Designing a minibinder against an aldehyde-activating protein

A phenylalanine near the C-terminus of the target, an aldehyde-activating protein from Alphaproteobacteria, offers its ring to both helices of a 66-residue minibinder. Around it lies a site made mostly of loops, with nonpolar patches, acidic side chains and accessible backbone groups. Every complex described here is a model, and every binding outcome is a prediction drawn from those models.

Target sequence: MRGQKLCLGRTSLLCDRAHVVARNGRPDMIYHAQCACGAVKMEADGEPLVQCYCHCNSCRSRTGSPVSAPVLWPRPKIRFVSGEDKLRRYSKNNHPEGGVLTCGVCNGLVGVYLADAGLFDIFAGLFSDLKFTPTVHLNYENAVLPIKDGLPKLKDMPADWGGSGEFMVE

Starting binder sequence: QEREERLERQAEAALRWNATMFAKMAKFKFADEDDPEKVARLMRKMLERELEALRKFLELVRAALQ

Modelled complex:
């Protein structure tokens, strides 16, 4: 219990920051996201692997938006603080673990578990404390809203994620 | 002139993005792998795919600047 009983004498030097060791070891941003109603709450540990725009048909159909904004971490960096039991998962191809996640209370879209790649997407708009700083466009061959922002445009996905790895002129 | 500068920035961004992602993905994918020769072989394979994709993109940029 040193945890938070974390010494009332103050997080004594010995107890100091036990629950925030990562905060003190380096730029230890823990980002906080939640679904629209707040029933599902998540923490993302550290900087995302990538922040991107996605133009794929599936994302457009799911969100009703001409483009979506996935933010990706390795799955172990994502922790459900509460409401994991309220998630609903849909996989078009009946994947045993991966798929699109929504809140079972408010139907809000949460993210996508890319299980074969070991990556977890939380959509950028769900964070209260992450500045969206995209570096790439995915699935640009399906774009209905071209964005000439000088960022790289992948035709589909990186090769390591099952795509061609090919870029397009914007 | 503006179009040429924009395409050149896009090419630089793609090169930088691939280099950054190569480093991140190698760290992520091989964190638990302790055979250094296997790691080197897999990293070389990843790098070869990324270099070929960049070569194809630079050809597209060159064609677009014609």
């Amino acid at each position: 219990m040193r945890g938070q009983k974390l010494c009332l004498g103050r997080t004594s030097l010995l107890c100091d920051r036990a629950h925030v060791v990562a905060r003190n070891g380096r730029p230890d941003m823990i980002y906080h996201a939640q679904c629209a109603c707040g029933a599902v709450k998540m923490e993302a540990d550290g900087e995302p692997l990538v922040q991107c725009y996605c133009h794929c048909n599936s994302c457009r159909s799911r969100t009703g938006s001409p483009v979506s904004a996935p933010v990706l971490w390795p799955r172990p960096k994502i922790r459900f603080v509460s409401g994991e039991d309220k998630l609903r998962r849909y996989s078009k191809n009946n994947h045993p673990e991966g798929g699109v996640l929504t809140c079972g209370v408010c139907n809000g879209l949460v993210g996508v578990y890319l299980a074969d790649a070991g990556l977890f997407d939380i959509f950028a708009g769900l964070f209260s404390d992450l500045k969206f700083t995209p570096t790439v466009h995915l699935n640009y061959e399906n774009a209905v809203l071209p964005i000439k922002d000088g960022l790289p445009k992948l035709k589909d996905m990186p090769a390591d994620w099952g795509g061609s790895g090919e870029f397009m002129v914007e | 002139q503006e179009r040429e500068e924009r395409l050149e920035r896009q090419a630089e961004a793609a090169l930088r993005w691939n280099a950054t992602m190569f480093a991140k993905m190698a760290k992520f994918k091989f964190a638990d792998e302790d055979d250094p020769e296997k790691v080197a072989r897999l990293m070389r394979k990843m790098l070869e795919r990324e270099l070929e994709a960049l070569r194809k993109f630079l050809e597209l940029v060159r064609a677009a600047l014609q």

On the binder's first helix, Q10 hydrogen bonds to the target backbone at L151, M168 and E170, while W17 lies among target V50, T135, V136, P152, L154 and P158. Binder A14 and N18 meet the phenylalanine, target F167, as do L54 and F57 from the second helix. Binder R6, R49 and K56 form salt bridges with target E170, D160 and E166, respectively. All mutations are in the binder. Each mutant is made from and compared with the current lead, the best design up to that point.

1. W17I with L60V is predicted to be strongly deleterious. The model cannot place this mutant reliably, so its contacts are unknown. Isoleucine has neither the broad ring of W17 nor the ring NH that can hydrogen bond to target T135, whereas L60 only grazes target F167 and V169. The tryptophan is therefore the likelier cause, although the pair does not isolate it.

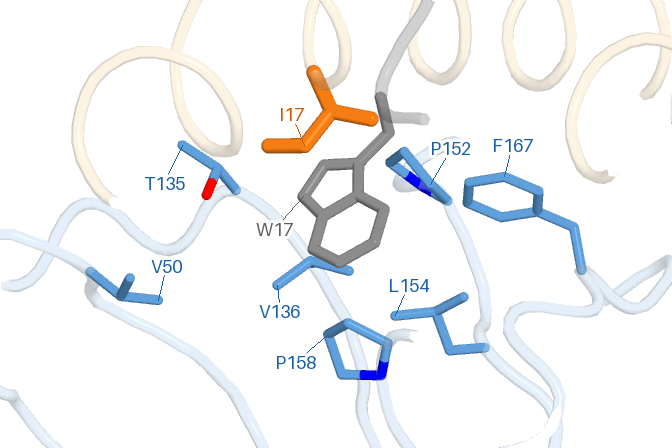
W17I is shown with target residues including T135, V136 and P152, with the old side chain in gray, the new one in orange and the target's residues in blue. Each close-up shows one of several predicted models, with close polar atoms joined by dashes; the text follows the consensus of the predictions, so the two can differ.

2. M21A gives a large predicted loss. Again no dependable complex emerges. M21 makes only marginal contact with target L49, V50 and W161, too little to explain so large an effect. The methionine may fill space or support W17, one helical turn away, in a way that alanine cannot.

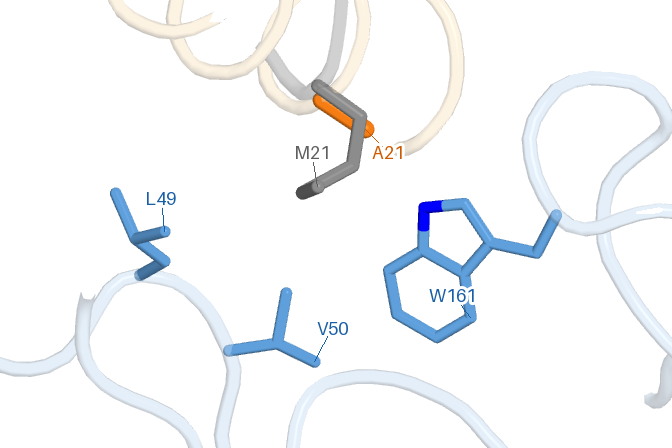
M21A is shown beside target L49, V50 and W161.

3. L60Q is predicted to be neutral. Glutamine exchanges the leucine's faint contact with target F167 and V169 for a hydrogen bond to the F167 backbone, while binder W17 loses contact with target V50. These changes may offset each other, and the starting design remains the current lead.

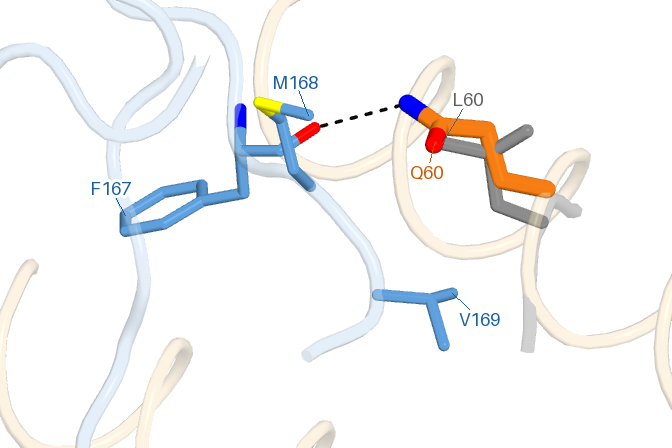
L60Q is shown with target F167, M168 and V169.

4. The mutant carrying K29Q and L60F scores below the current lead. F60 rests against target M168, and Q29 lacks even the lysine's slight contact with target D160. Binder M21 gains contact with target V50, but binder Q10, W17 and F28 lose their packing against target G150, V50 and G118, respectively. The larger ring may shift the binder, though losing a positive charge near an aspartate could also matter.

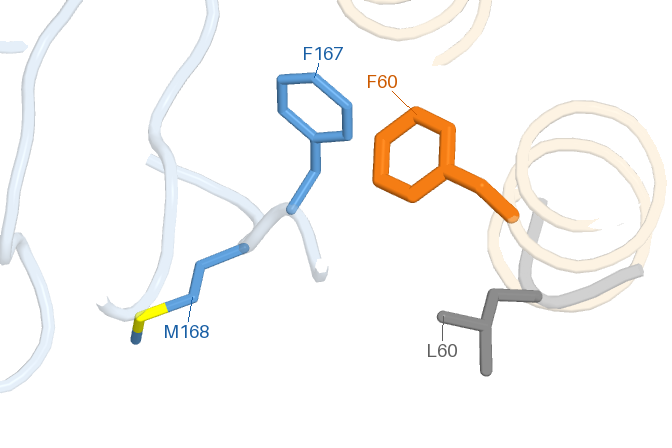
L60F is shown near target F167 and M168, with the old binder laid onto the new pose.

5. A53N with L60Q is predicted to be beneficial. Where alanine scarcely reaches the target, N53 hydrogen bonds to the backbone of target S164 and G165 and lies against G165 and E166. Q60 again bonds to the target F167 backbone. Binder W17 trades target V50 and P158 for F167, and binder M46 eases away from target D160. Because L60Q alone is neutral, the gain appears to depend on asparagine, whose short amide suits the exposed backbone around a glycine. This mutant becomes the current lead.

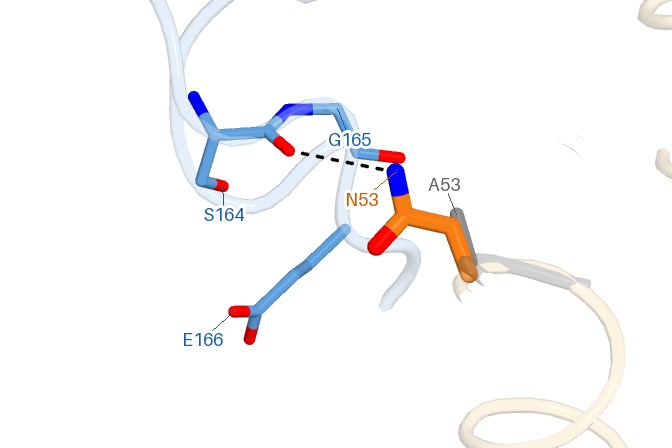
A53N is shown alongside target S164, G165 and E166.

6. With K56N and Q60F, the design is less likely to bind, by the model. N56 gives up the salt bridge to target E166, and F60 replaces the backbone bond to target F167 with nonpolar contact at V169. Binder N53 also loses its backbone bonds. The polar links along this loop may support one another, though neither mutation can be blamed alone.

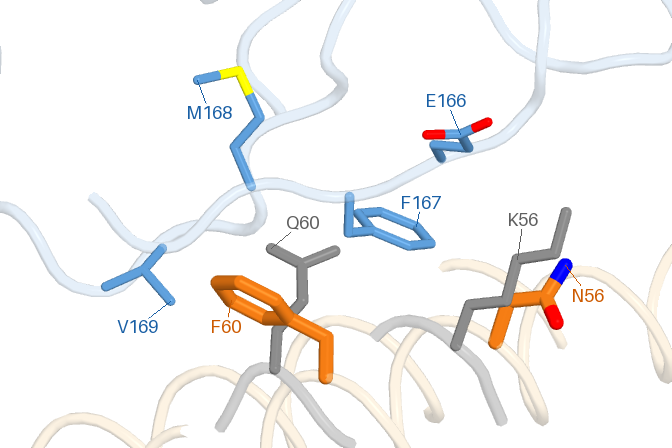
Q60F and K56N are shown with target E166, F167, M168 and V169.

7. F57T brings a predicted loss. The phenylalanine spans target F167, M168 and V169, whereas threonine only brushes F167. Other contacts rearrange: binder W17 moves from target F167 to P158, and binder K29 loses a salt bridge with target D160. A small polar side chain seems unable to cover this nonpolar stretch, and a new bond from binder K56 to the target S164 backbone does not compensate.

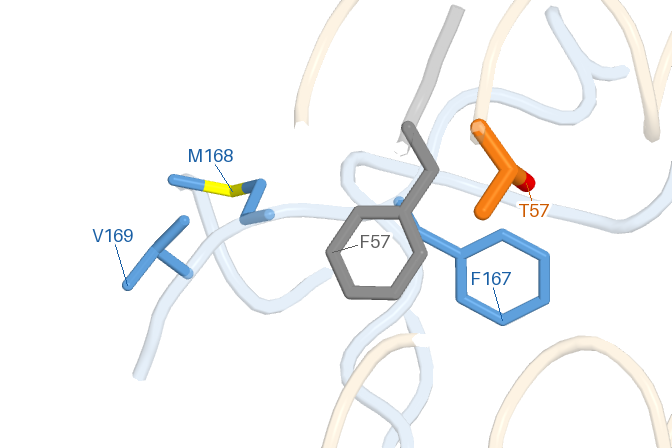
F57T is shown against target F167, M168 and V169.

8. Together, R6L and A14M are predicted to be deleterious. Leucine cannot keep the arginine's salt bridge with target E170. M14 touches target P152 and F167 as alanine does, but binder L54 loses F167, even as binder Q60 gains contact with target V169. Either the missing charge or crowding by the long methionine could be responsible.

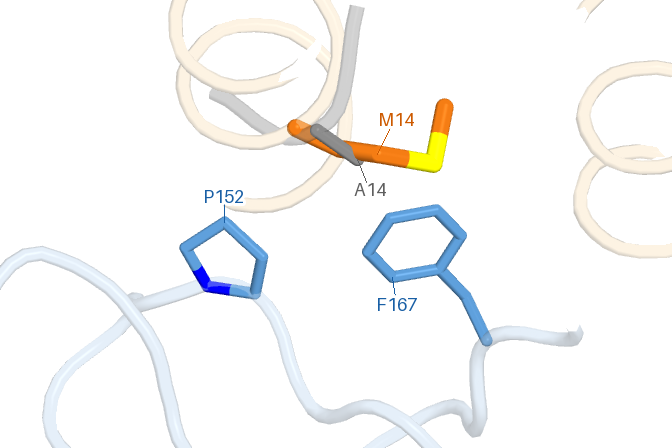
A14M is shown with target P152 and F167.

9. L7I with R9K scores about level with the current lead. Isoleucine preserves the contact with target V169, and R9 has only a glancing contact with target G150 to lose. Both mutations conserve side-chain character, which may explain why they are tolerated despite some shifts in packing elsewhere. Neither is kept.

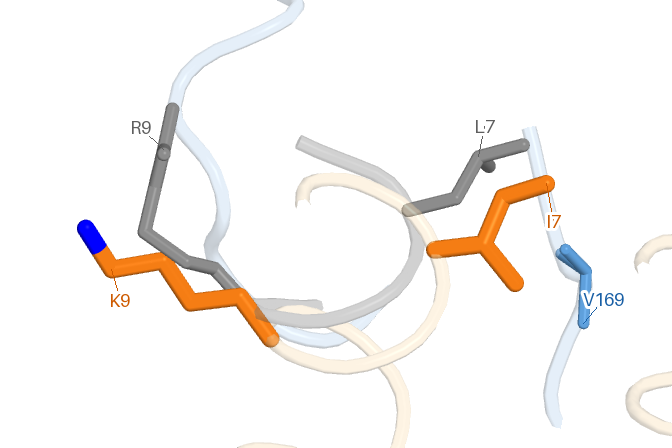
L7I and R9K are shown with target V169.

10. R6K and K24V produce a predicted loss. K6 stays positive but does not form the salt bridge to target E170, perhaps because its reach is shorter. V24 still touches target L49 but has no side-chain donor for its backbone. Binder Q10 and W17 also lose their hydrogen bonds to target L151 and T135, so the cost may spread beyond the two mutated positions.

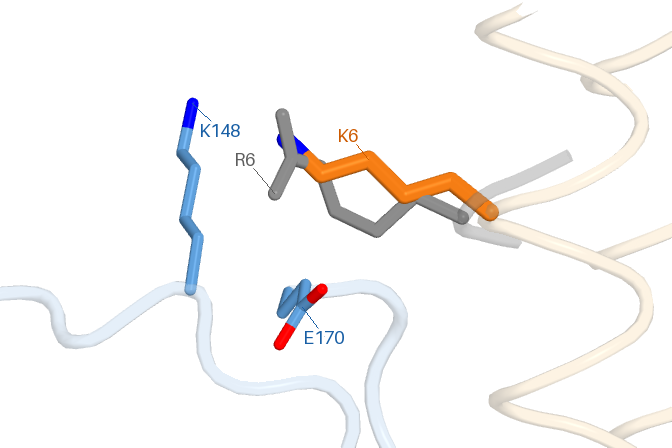
R6K is shown near target K148 and E170.

11. F28V leaves predicted binding essentially unchanged. The ring lies against target P74, G118 and L119, while valine only skims L49 and P74. Binder W17 regains target V50. The patch under F28 apparently contributes little, or its loss is easily offset, so a visible contact need not be an essential one. The current lead keeps F28.

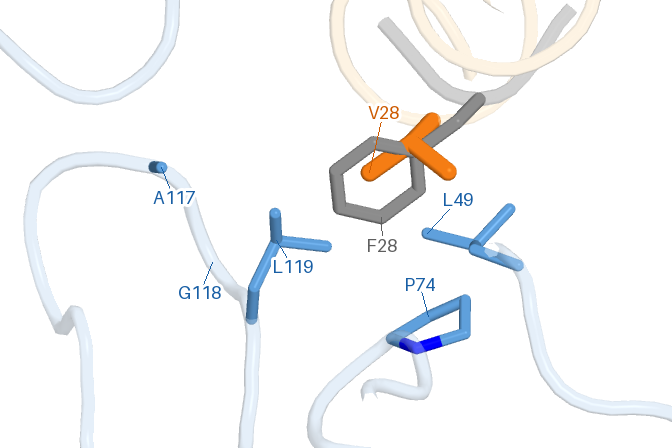
F28V is shown with target L49, P74, A117, G118 and L119.

12. The combination of K24A and M25R scores below the current lead. Alanine removes the hydrogen bond to the target L49 backbone and most of the packing there. R25 forms a salt bridge with target D160, but binder K29 loses its bridge to the same residue. The new charge pair thus seems merely to replace an old one, leaving the loss at L49 uncompensated.

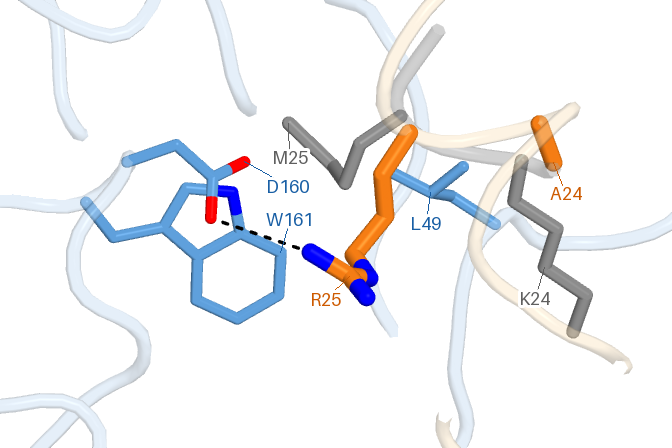
M25R and K24A are shown with target L49, D160 and W161, with the old binder laid onto the new pose.

13. R6E with M46I is predicted to be deleterious. E6 loses the salt bridge to target E170 and carries a charge that should repel it. Binder Q10 loses its backbone bonds to target L151 and M168, and binder N53 its packing against target E166. Position 46 hardly touches target D160 with either side chain, making the charge reversal the more plausible cause.

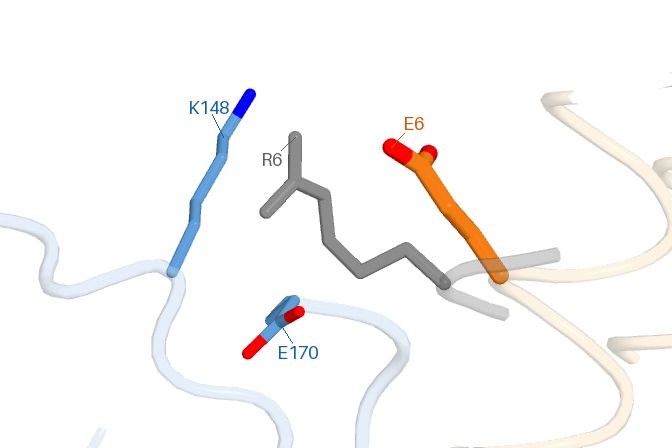
R6E is shown near target K148 and E170.

14. A14V yields a predicted gain. Valine keeps the alanine's partners, target P152 and F167, and binder Q60 gains a hydrogen bond to the target V169 backbone. The compact branched side chain probably fills the space beside the two rings more fully. Methionine in mutant 8 may be too long, or its effect may be masked by R6L. A14V is carried into the current lead.

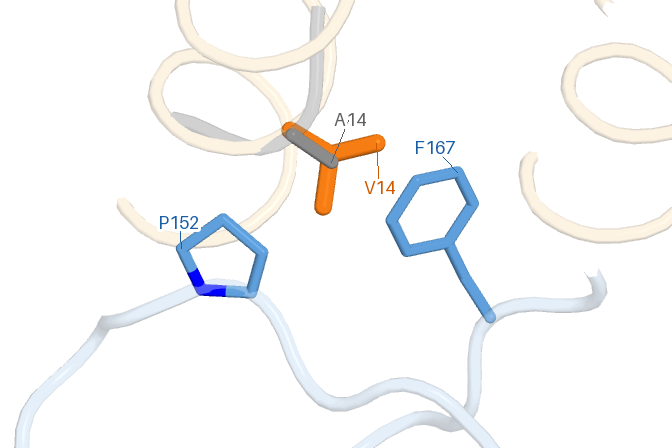
A14V is shown with target P152 and F167.

15. With W17M and K56Y, the design is far less likely to bind, by the model. No reliable bound arrangement is found. Methionine cannot reproduce the tryptophan's hydrogen bond to target T135 or its flat surface against V136, P152, L154 and F167, and tyrosine cannot form a salt bridge with target E166. As in mutant 1, the result points toward W17 without isolating it.

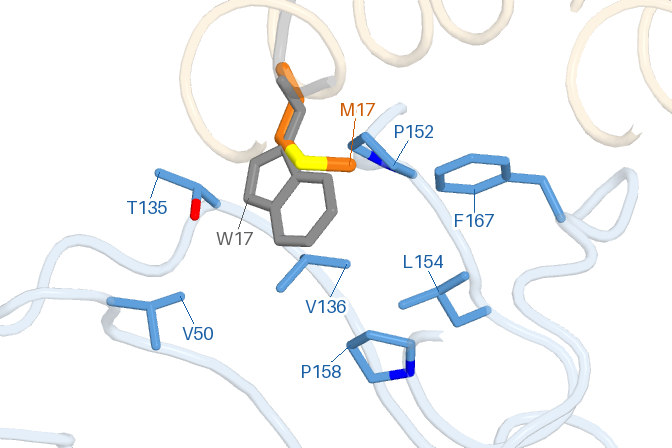
W17M is shown among target residues including T135, V136, P152, L154 and F167.

16. N18A with A64E scores above the current lead. A18 touches target F167 just as asparagine does, and E64 comes only lightly against target V169, so the contacts do not explain the gain. Alanine favors a helix and may be a better neighbor for an aromatic ring, but either mutation could contribute. Both are carried forward.

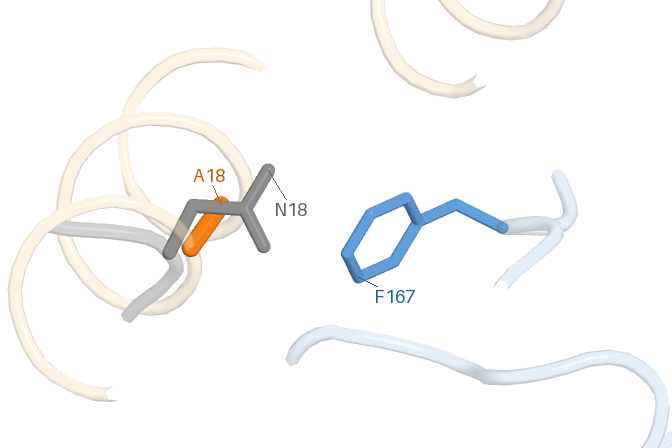
N18A is shown beside target F167.

17. K27A is predicted to be neutral. Neither lysine nor alanine makes a lasting contact with the target, and both suit a helix, which fits the lack of effect. The current lead retains K27.

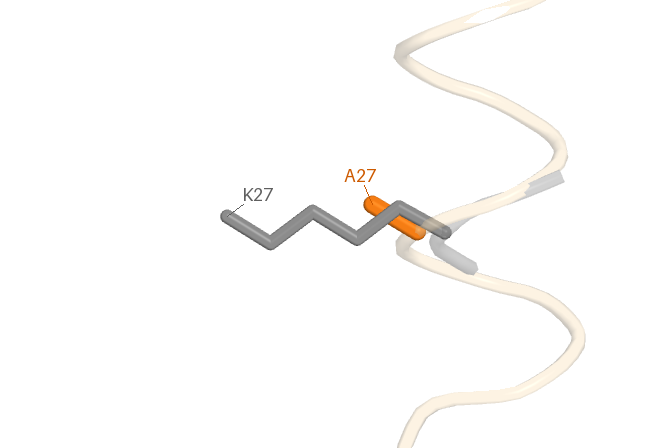
K27A is shown with no target residue close enough to be drawn.

18. Q10K and V61L give a large predicted loss. K10 forms a salt bridge with target E170 and bonds to the V169 backbone, but forfeits the glutamine's backbone bonds to L151, M168 and E170. L61 settles against target V169 as binder L7 loses it. A glutamine amide both donates and accepts hydrogen bonds, whereas lysine only donates, which probably explains much of the loss. Crowding by L61 may add to it.

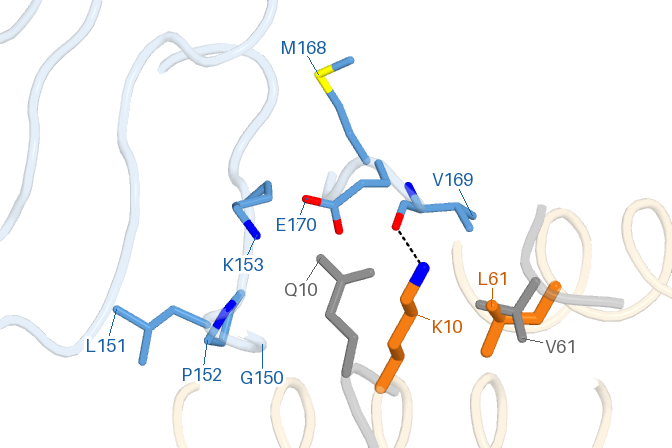
Q10K and V61L are shown with target residues including G150, L151, M168, V169 and E170.

19. K29R with M46I scores about the same as the current lead. Arginine maintains the salt bridge to target D160 and adds a bond to the target A117 backbone. I46 gives up a marginal contact with D160, and binder M21 loses target V50. The small changes appear to balance, and neither mutation is adopted.

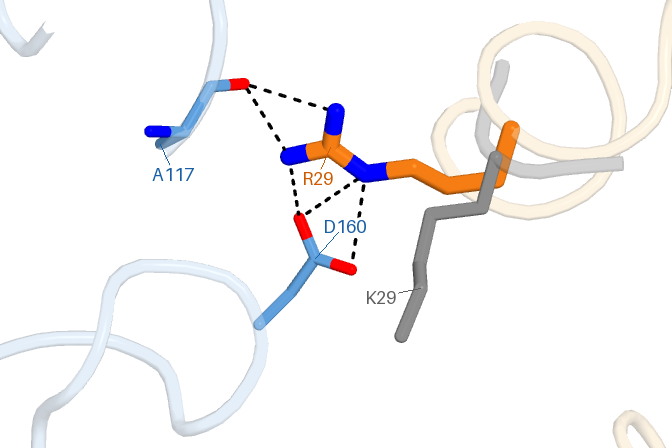
K29R is shown with target A117 and D160.

The best design overall is mutant 16, which carries A14V, N18A, A53N, L60Q and A64E. Its predicted binding is far better than that of the starting design, and its interface is modelled with confidence.

Final binder sequence: QEREERLERQAEAVLRWAATMFAKMAKFKFADEDDPEKVARLMRKMLERELENLRKFLEQVRAELQ

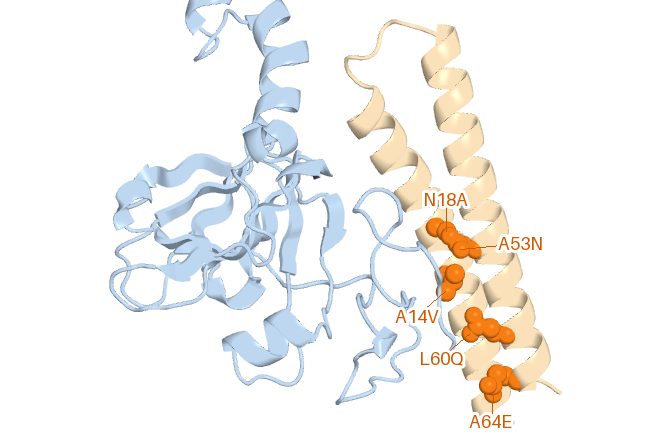
The final complex is shown with the target in pale blue, the binder in pale orange and the side chains that differ from the start as orange spheres.

The predictions favor a binder with a close nonpolar fit around target P152 and F167. That means tryptophan at binder position 17, where it also bonds to target T135, a compact valine at 14, and phenylalanine at 57 across target F167 to V169. Methionine at 21 matters more than its modest contacts suggest. Alanine at 18 and glutamate at 64 are favored as a pair.

Around this core, the model favors amides that hydrogen bond to the backbone of the target's loops, chiefly binder Q10 and N53, with Q60 compatible but neutral alone. Positive side chains at binder positions 29, 49 and 56 complement target D160 and E166. Binder R6 and K24 also seem worth retaining, although the evidence comes only from double mutants and R6 is not among the final design's steady contacts. Binder positions 7, 9, 27 and 28 tolerate the substitutions tried.

The predictions argue against shrinking the side chains at binder positions 17, 21 and 57. More tentatively, they disfavor phenylalanine at 60, an acidic residue at 6, and any new salt bridge that comes at the expense of established hydrogen bonds to the target's backbone.